# A nanobody against a bacterial nucleotidyl transferase domain protein

The starting design is a nanobody (VHH) that sits against helices and neighbouring loops of its target, a bacterial polymerase nucleotidyl transferase domain-containing protein.

Target sequence: MINNEINAIKDRICLTVMPKRIYLFGSFAKGTYNEDSDYDFYIVVPHDAGNQIELSQKAYKSLRGIRKRPVDIVVGYESSFDERAKENTLEKIVKQEGLLLYER

Starting nanobody: EVQLVESGGGVVQPGGSLRLSCAASGFTFSNNIMYWYRQAAGIERELIASINPGGDAYYVDSVKGRFTISRDNSENTMYLQMNSLRAEDTGLYYCARWDYGAPPTEANFLYWGQGTLVTVSS

Backbone model:
């Protein structure tokens, strides 16, 4: 379920990483979350946006003072997202079960 | 060496307008996401707007519709047009750059200018 904290995290990621898309996935996207659940975000960026690990760290650091529970951030390139989603990958799960929070 | 120089700050009345500039040097400006932050006295810096190389912009809700970020890649300059200014917009305004191409250490993530002061008072 999308709440004020999820929206605030989405807005901060947009400000800092300027992605193409953001998905929420995992327990909050499926409605199976509890008090101990992490937020799971998949961030889709352009191919030329830079290194995926560095972008996930940038996004995570930008959430200091905003998030109130653990957050997992995965960054993927737009150029490979659809192809990877055809395989048995995280992208397939994100495409099938994820909630699209942002798209430009 | 990376340099960012903000200018255009001043004193205005509520409802007024200001246009801030950020002159950049020492890096490939046209390949970088650029950011505006602001800081009221005694408070942490607040990221308020960003702009990518292609000119797409994103804003926090508190300034959306009133502020416009833009860039001129040929002049290595970023701008912030601030309209309908309010007392809560008072603060130091900084332009910033984040360096993706270096190892993820604190020294390589953000570069800041000296800031330009905006005072909104009646």
């Amino acid at each position: 379920m999308i709440n004020n904290e999820i929206n605030a995290i989405k807005d901060r990621i947009c400000l800092t990483v300027m992605p193409k898309r953001i998905y929420l996935f995992g327990s909050f996207a499926k409605g199976t979350y509890n008090e101990d659940s992490d937020y799971d975000f998949y961030i889709v960026v352009p191919h030329d946006a830079g290194n995926q690990i560095e972008l996930s760290q940038k996004a995570y650091k930008s959430l200091r003072g905003i998030r109130k529970r653990p957050v997992d951030i995965v960054v993927g390139y737009e150029s490979s997202f659809d192809e990877r989603a055809k395989e048995n990958t995280l992208e397939k799960i994100v495409k099938q079960e994820g909630l699209l929070l942002y798209e430009r | 060496e990376v340099q960012l120089v903000e200018s255009g700050g001043g004193v205005v009345q509520p409802g007024g307008s200001l246009r801030l500039s950020c002159a950049a040097s020492g890096f490939t400006f046209s390949n970088n996401i650029m950011y505006w932050y602001r800081q009221a006295a005694g408070i942490e810096r607040e990221l308020i707007a960003s702009i990518n190389p292609g000119g797409d912009a994103y804003y926090v809700d508190s300034v959306k519709g009133r502020f416009t970020i833009s860039r001129d890649n040929s002049e290595n300059t970023m701008y912030l047009q601030m309209n309908s200014l309010r007392a809560e917009d008072t603060g130091l305004y900084y332009c910033a750059r984040w360096d993706y191409g270096a190892p993820p250490t604190e020294a390589n993530f953000l570069y800041w200018g000296q800031g330009t002061l905006v005072t909104v008072s009646s």

Residues are numbered sequentially along each chain, without an antibody numbering scheme. All structures and binding outcomes here are computed, and none has been checked by experiment.

Nanobody residues I33, Y35, L47, S50 and N52 gather around the target stretch from L15 to M18. Beside them, the nanobody's Y58 hydrogen bonds to target D11, and its D56 forms a salt bridge with target R104. On another helix, target K58 meets nanobody Y35 and W98.

Every swap is in the nanobody. Each mutant is built from and compared with the baseline, the best design so far.

## CDR2 beside target L15 and M18

What does I51->F do to the starting design?

Prediction: It is predicted to impair binding severely. I51 only grazes target M18, yet the mutant has no reliable bound pose. The larger ring may disturb the nanobody's own packing beneath CDR2.

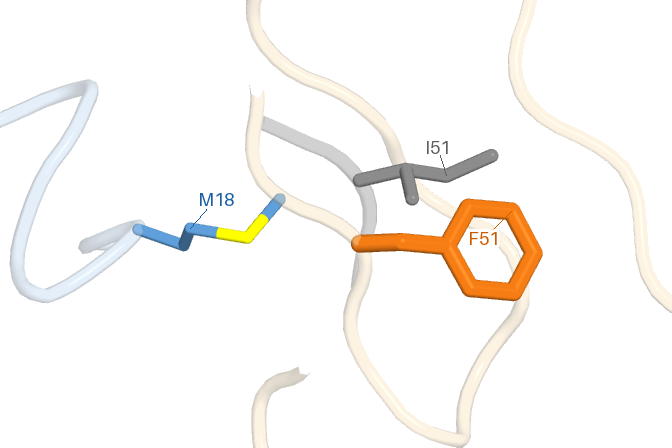
I51->F near target M18, with the old side chain gray, the new one orange and target residues blue. Each close-up shows one of several predicted models, with close polar atoms joined by dashes; the text goes by what most predictions agree on, which may be fewer bonds.

How does S50->D fare?

Prediction: This mutant is predicted to bind far more weakly. S50 rests against target L15 and hydrogen bonds to its backbone, while the aspartate version cannot be placed with confidence. A carboxylate probably suits this snug site poorly, being costly to bury and unable to donate a hydrogen bond.

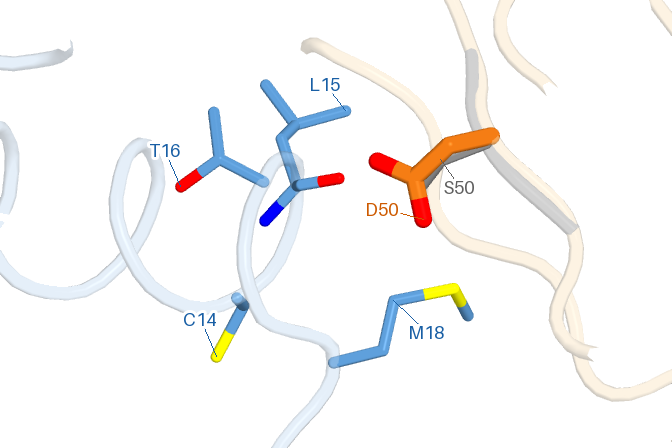
S50->D laid onto the earlier pose, with target C14, L15, T16 and M18.

What follows from N52->G + A57->F?

Prediction: The pair is predicted to impair binding greatly. N52 lies against target M18 and A57 brushes it, but no convincing complex forms after the swaps. Lost packing or added bulk could be responsible, and the two cannot be separated here.

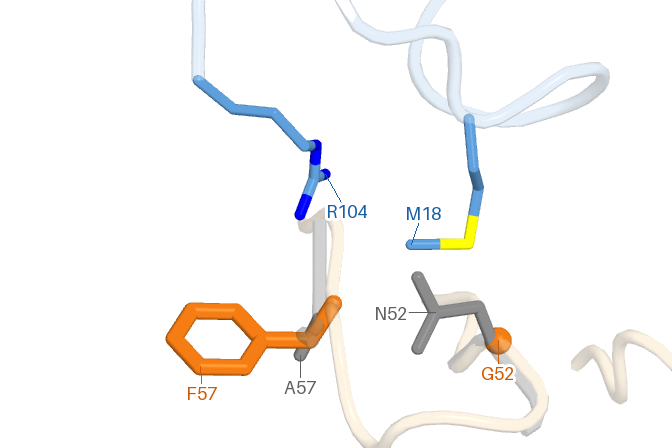
N52->G + A57->F laid onto the earlier pose, with target M18 and R104.

## CDR3 and CDR1 around target K58

What is the effect of Y100->P + T105->G?

Prediction: Together they are predicted to improve binding, and both enter the baseline. Nanobody position 100 skims target E54 before and after, and position 105 has no lasting contact either way. The contacts do not explain the gain, although proline and glycine could alter the shape of CDR3.

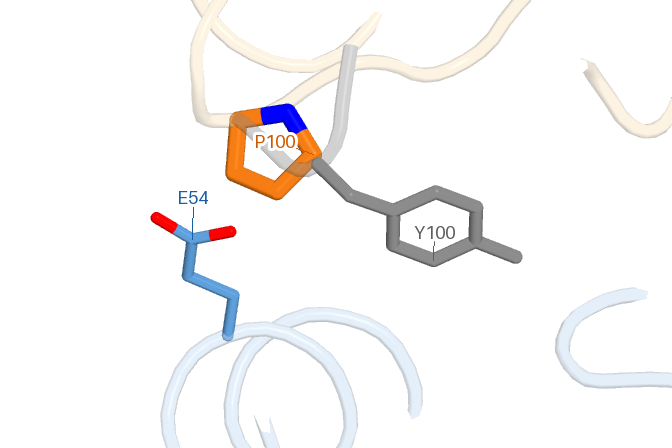
Y100->P near target E54, with the old nanobody laid onto the new pose.

How does the baseline respond to W98->F?

Prediction: Much weaker binding is predicted. In the baseline, W98 presses against target K58 and S62, whereas the phenylalanine mutant lacks a dependable pose. An aromatic ring alone seems insufficient, perhaps because this helix needs the broader surface of tryptophan.

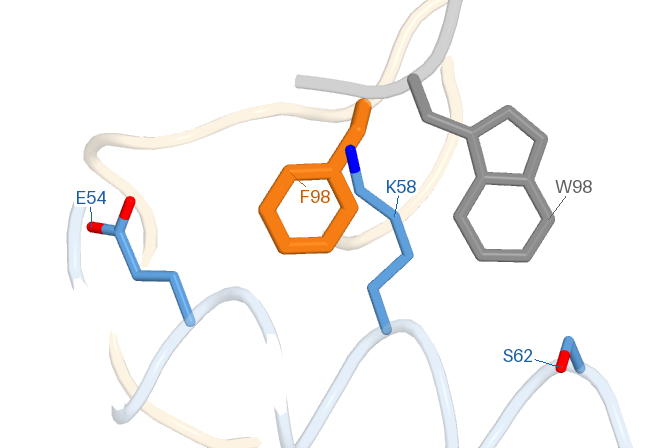
W98->F with target E54, K58 and S62.

What happens with Y35->F in CDR1?

Prediction: The swap is predicted to impair binding sharply. Y35 sits against target T16 and hydrogen bonds to both the T16 backbone and target K58. Phenylalanine keeps the ring but gives no trustworthy pose, which suggests that the hydroxyl matters.

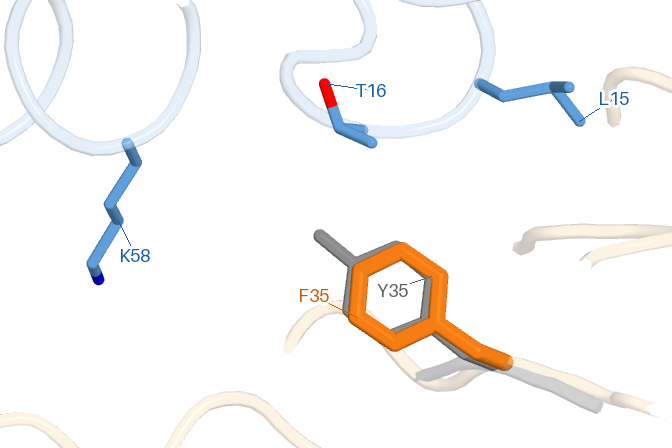
Y35->F with target L15, T16 and K58.

## CDR1 and CDR2 along target L15 to M18

Where does I51->L rank?

Prediction: It is predicted to bind more weakly than the baseline. Both side chains make only glancing contact with target M18, so the interface offers no clear explanation. Isoleucine branches closer to the backbone and may support CDR2 better.

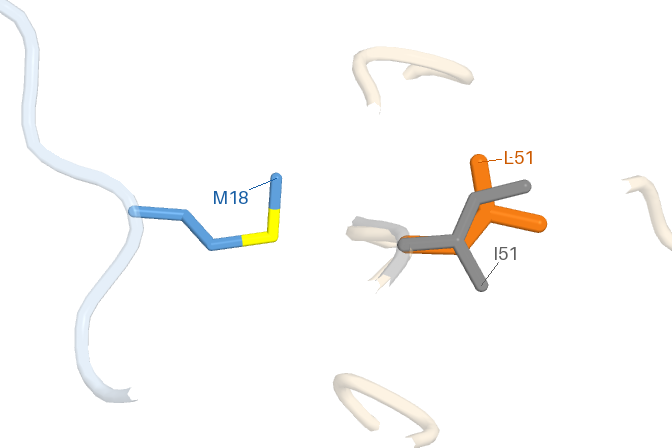
I51->L beside target M18.

What does Y35->G do?

Prediction: This mutant is predicted to bind much more weakly. Glycine removes the ring that covers target T16 along with the hydroxyl that bonds to its backbone and to target K58. No credible pose remains, consistent with a need for the whole tyrosine.

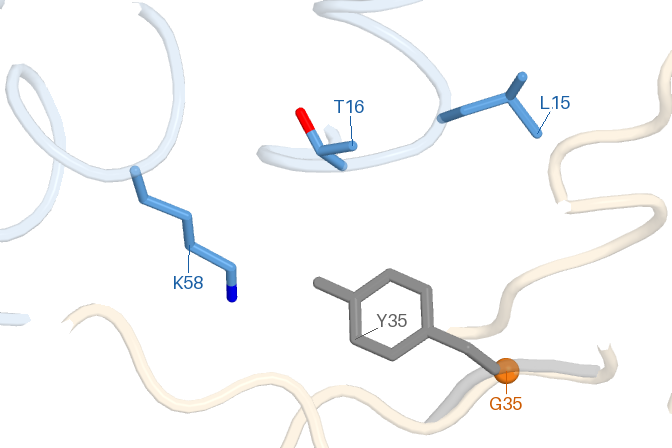
Y35->G laid onto the earlier pose, with target L15, T16 and K58.

## Aromatic and charged contacts of CDR2 and CDR3

How does Y58->F compare with the baseline?

Prediction: It is predicted to impair binding severely. Nanobody Y58 nestles among target D11, C14, L15 and Y102, with a hydrogen bond to D11. Without the hydroxyl the binding pose is uncertain, so that bond may help hold the ring in place.

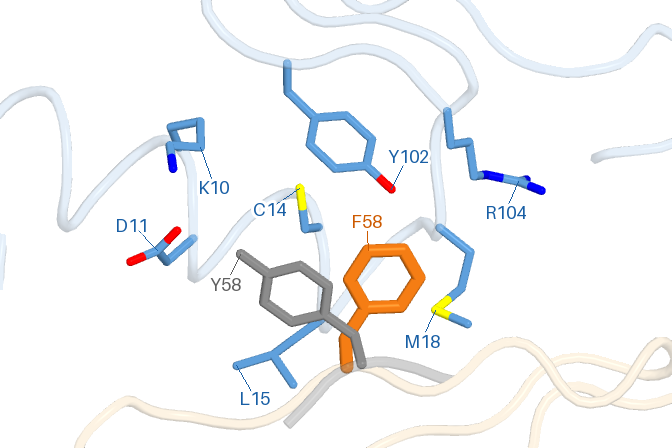
Y58->F with surrounding target residues, including D11, C14, L15 and Y102.

What comes of Y58->N + W98->E?

Prediction: Far weaker binding is expected. The swaps remove one ring from the patch around target L15 and another from target K58 and S62, leaving no reliable pose. Glutamate could in principle pair with the lysine, but the combined loss of packing probably dominates.

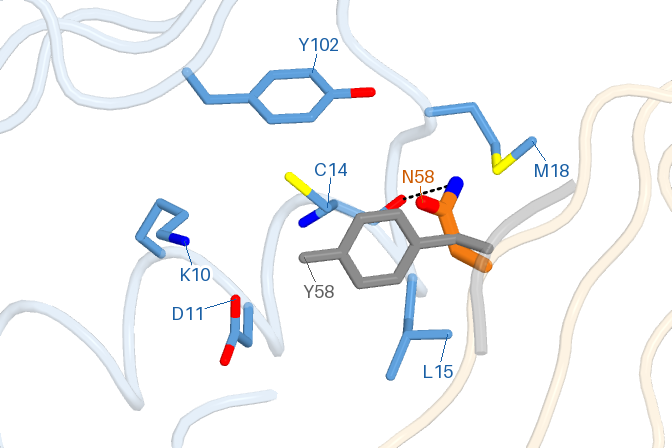
Y58->N with target residues including D11, C14, L15 and Y102.

And D56->N + W98->F?

Prediction: This pair is predicted to impair binding greatly. Asparagine lacks the charge that pairs D56 with target R104, and phenylalanine offers less surface to target K58 and S62. The mutant has no settled pose, but neither does W98->F alone, so the effect of D56->N stays unknown.

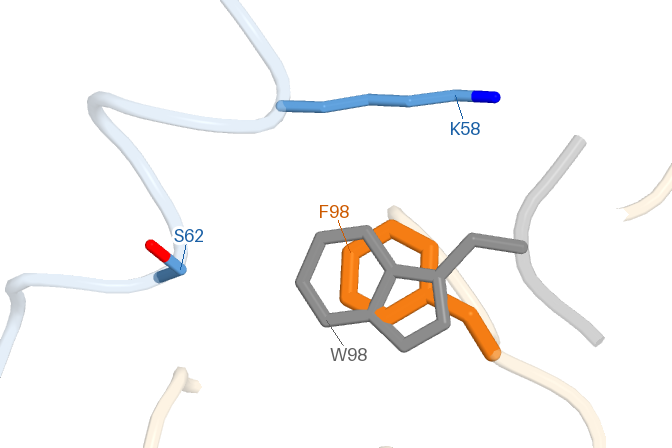
W98->F with target K58 and S62.

What does Y58->I change?

Prediction: The mutant is predicted to bind far more weakly. Isoleucine still meets target C14 and L15 and adds M18, but loses the D11 hydrogen bond and the packing against D11 and Y102. Hydrophobic contact alone apparently cannot replace tyrosine's reach and polar tip.

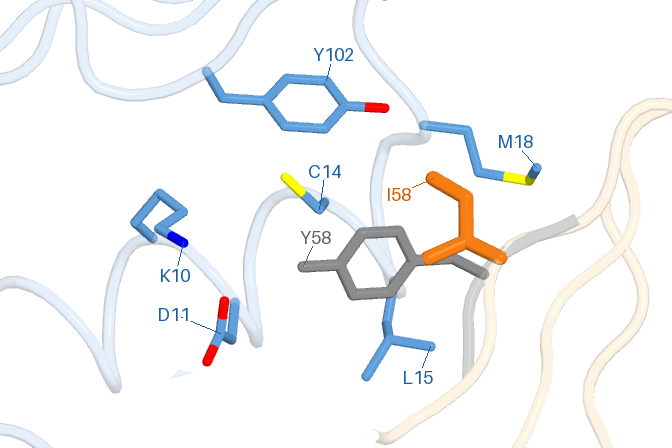
Y58->I with target residues including D11, L15, M18 and Y102.

How does D56->G fare?

Prediction: It is predicted to impair binding strongly. D56 lies against target R104 and forms a salt bridge with it, while the glycine mutant cannot be positioned reliably. Losing the charge pair is a likely cause, though a looser CDR2 could contribute.

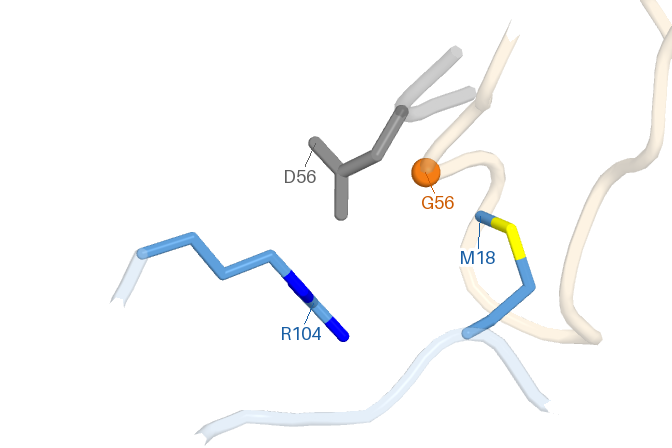
D56->G with target M18 and R104.

What is the effect of L110->D in CDR3?

Prediction: This mutant is predicted to bind more tightly and becomes the baseline. Leucine has no persistent target contact, whereas aspartate forms a salt bridge with target K58. Nanobody W98 also gains packing against target L55, while Y35 loses its hydrogen bond to the lysine. The charge pair and added packing appear to outweigh that loss.

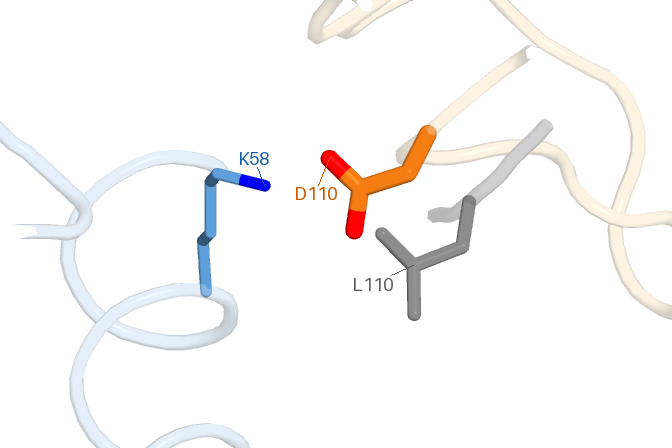
L110->D with target K58.

What follows from Y58->K + Y59->W?

Prediction: Together they are predicted to impair binding severely. Baseline Y58 bonds to target D11 and contacts C14, L15 and Y102, while Y59 just brushes target L15. The mutant yields no convincing complex. Losing Y58 could be enough, given the single swaps there, but the tryptophan's share is unresolved.

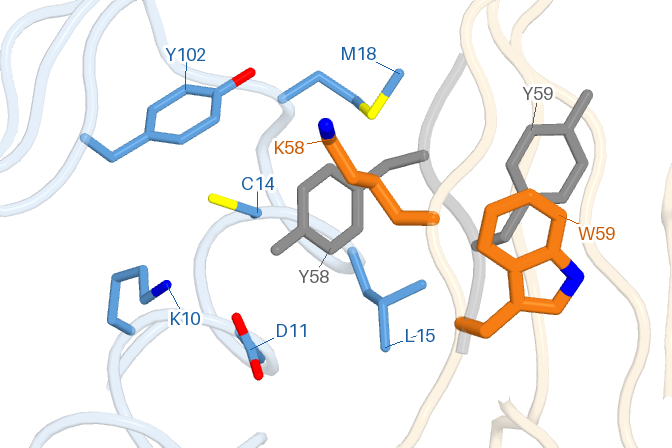
Y58->K + Y59->W with target residues including D11, C14, L15 and Y102.

Where does Y58->H rank?

Prediction: It is predicted to bind much more weakly. Histidine contacts target C14, L15 and M18 and hydrogen bonds to Y102, but the bond to D11 is gone. Elsewhere, nanobody S50 gains packing against target L15, and the G105 backbone bonds to target E54. These additions do not compensate, suggesting that reaching D11 matters more.

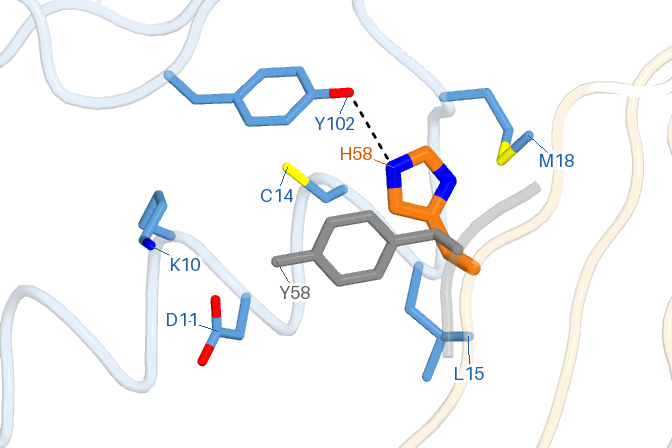
Y58->H with target residues including D11, L15, M18 and Y102.

## CDR positions in and around the contact surface

What happens with I51->P?

Prediction: The swap is predicted to impair binding greatly. I51 has only marginal contact with target M18, yet proline leaves no dependable pose. Proline restricts the backbone and removes an amide hydrogen, so the result fits a structural role for isoleucine.

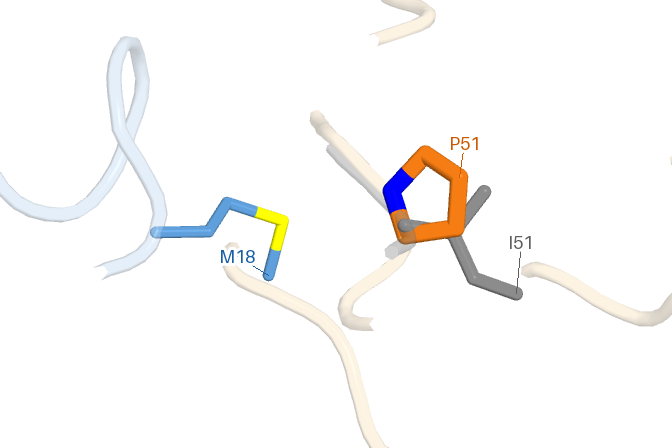
I51->P laid onto the earlier pose, beside target M18.

How does the baseline respond to W98->I?

Prediction: Far weaker binding is predicted. Tryptophan spans target L55 and K58, while isoleucine keeps only K58. Nanobody Y35 regains its hydrogen bond to that lysine, but this apparently cannot make up for the smaller packing surface.

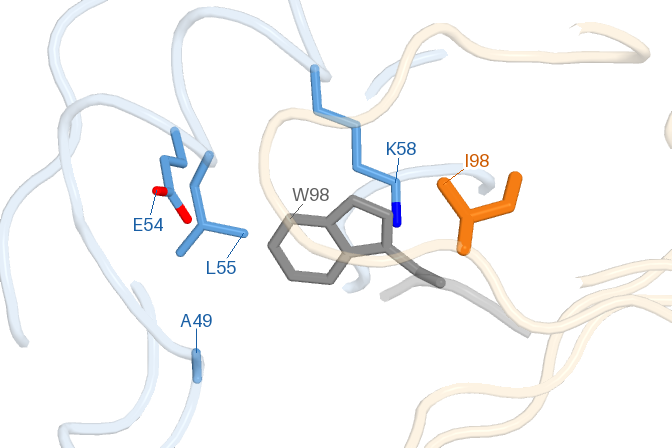
W98->I with target A49, E54, L55 and K58.

What does N31->R do in CDR1?

Prediction: It is predicted to improve binding and joins the baseline. Neither asparagine nor arginine holds a steady contact with the target, although nanobody S50 regains packing against target L15. The effect may be indirect, and the contacts do not establish its cause.

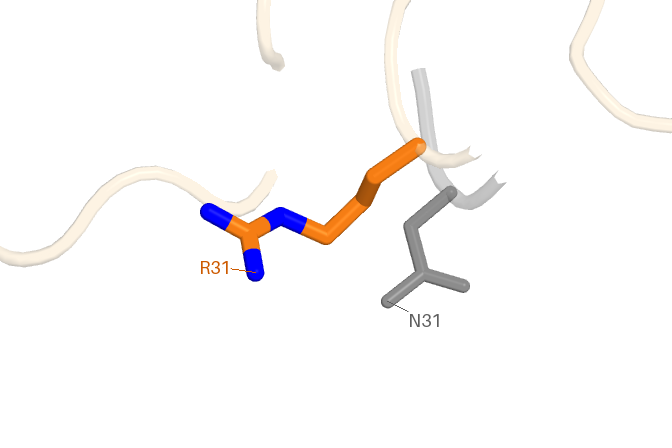
N31->R, with no target residue close enough to be drawn.

## What the target wants from a binder

The best design overall carries N31->R + Y100->P + T105->G + L110->D. It is predicted to bind far more tightly than the start, and its interface is modelled with confidence.

Final nanobody: EVQLVESGGGVVQPGGSLRLSCAASGFTFSRNIMYWYRQAAGIERELIASINPGGDAYYVDSVKGRFTISRDNSENTMYLQMNSLRAEDTGLYYCARWDPGAPPGEANFDYWGQGTLVTVSS

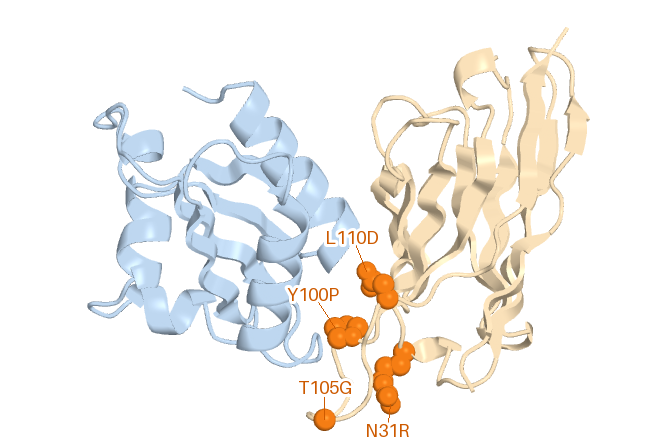
The whole final complex, with the target pale blue, the nanobody pale orange and side chains that differ from the start as orange spheres.

The predictions favor a close fit around target L15 to M18, supplied by nanobody I33, L47 and N52, a small hydrogen-bonding serine at 50, and tyrosines at 35 and 58. Both tyrosines appear to need their hydroxyls, Y35 for the target T16 backbone and Y58 for target D11.

They also favor a broad tryptophan at nanobody position 98 across target L55 and K58, and aspartates at 56 and 110 facing target R104 and K58, respectively. Away from the main contacts, they prefer nanobody I51, R31 and the P100 and G105 pair, for less certain reasons.

The swaps to avoid, by these predictions, are those that shrink the contacting aromatics, strip the tyrosine hydroxyls, put a negative charge at nanobody position 50, remove the D56 side chain or reshape I51.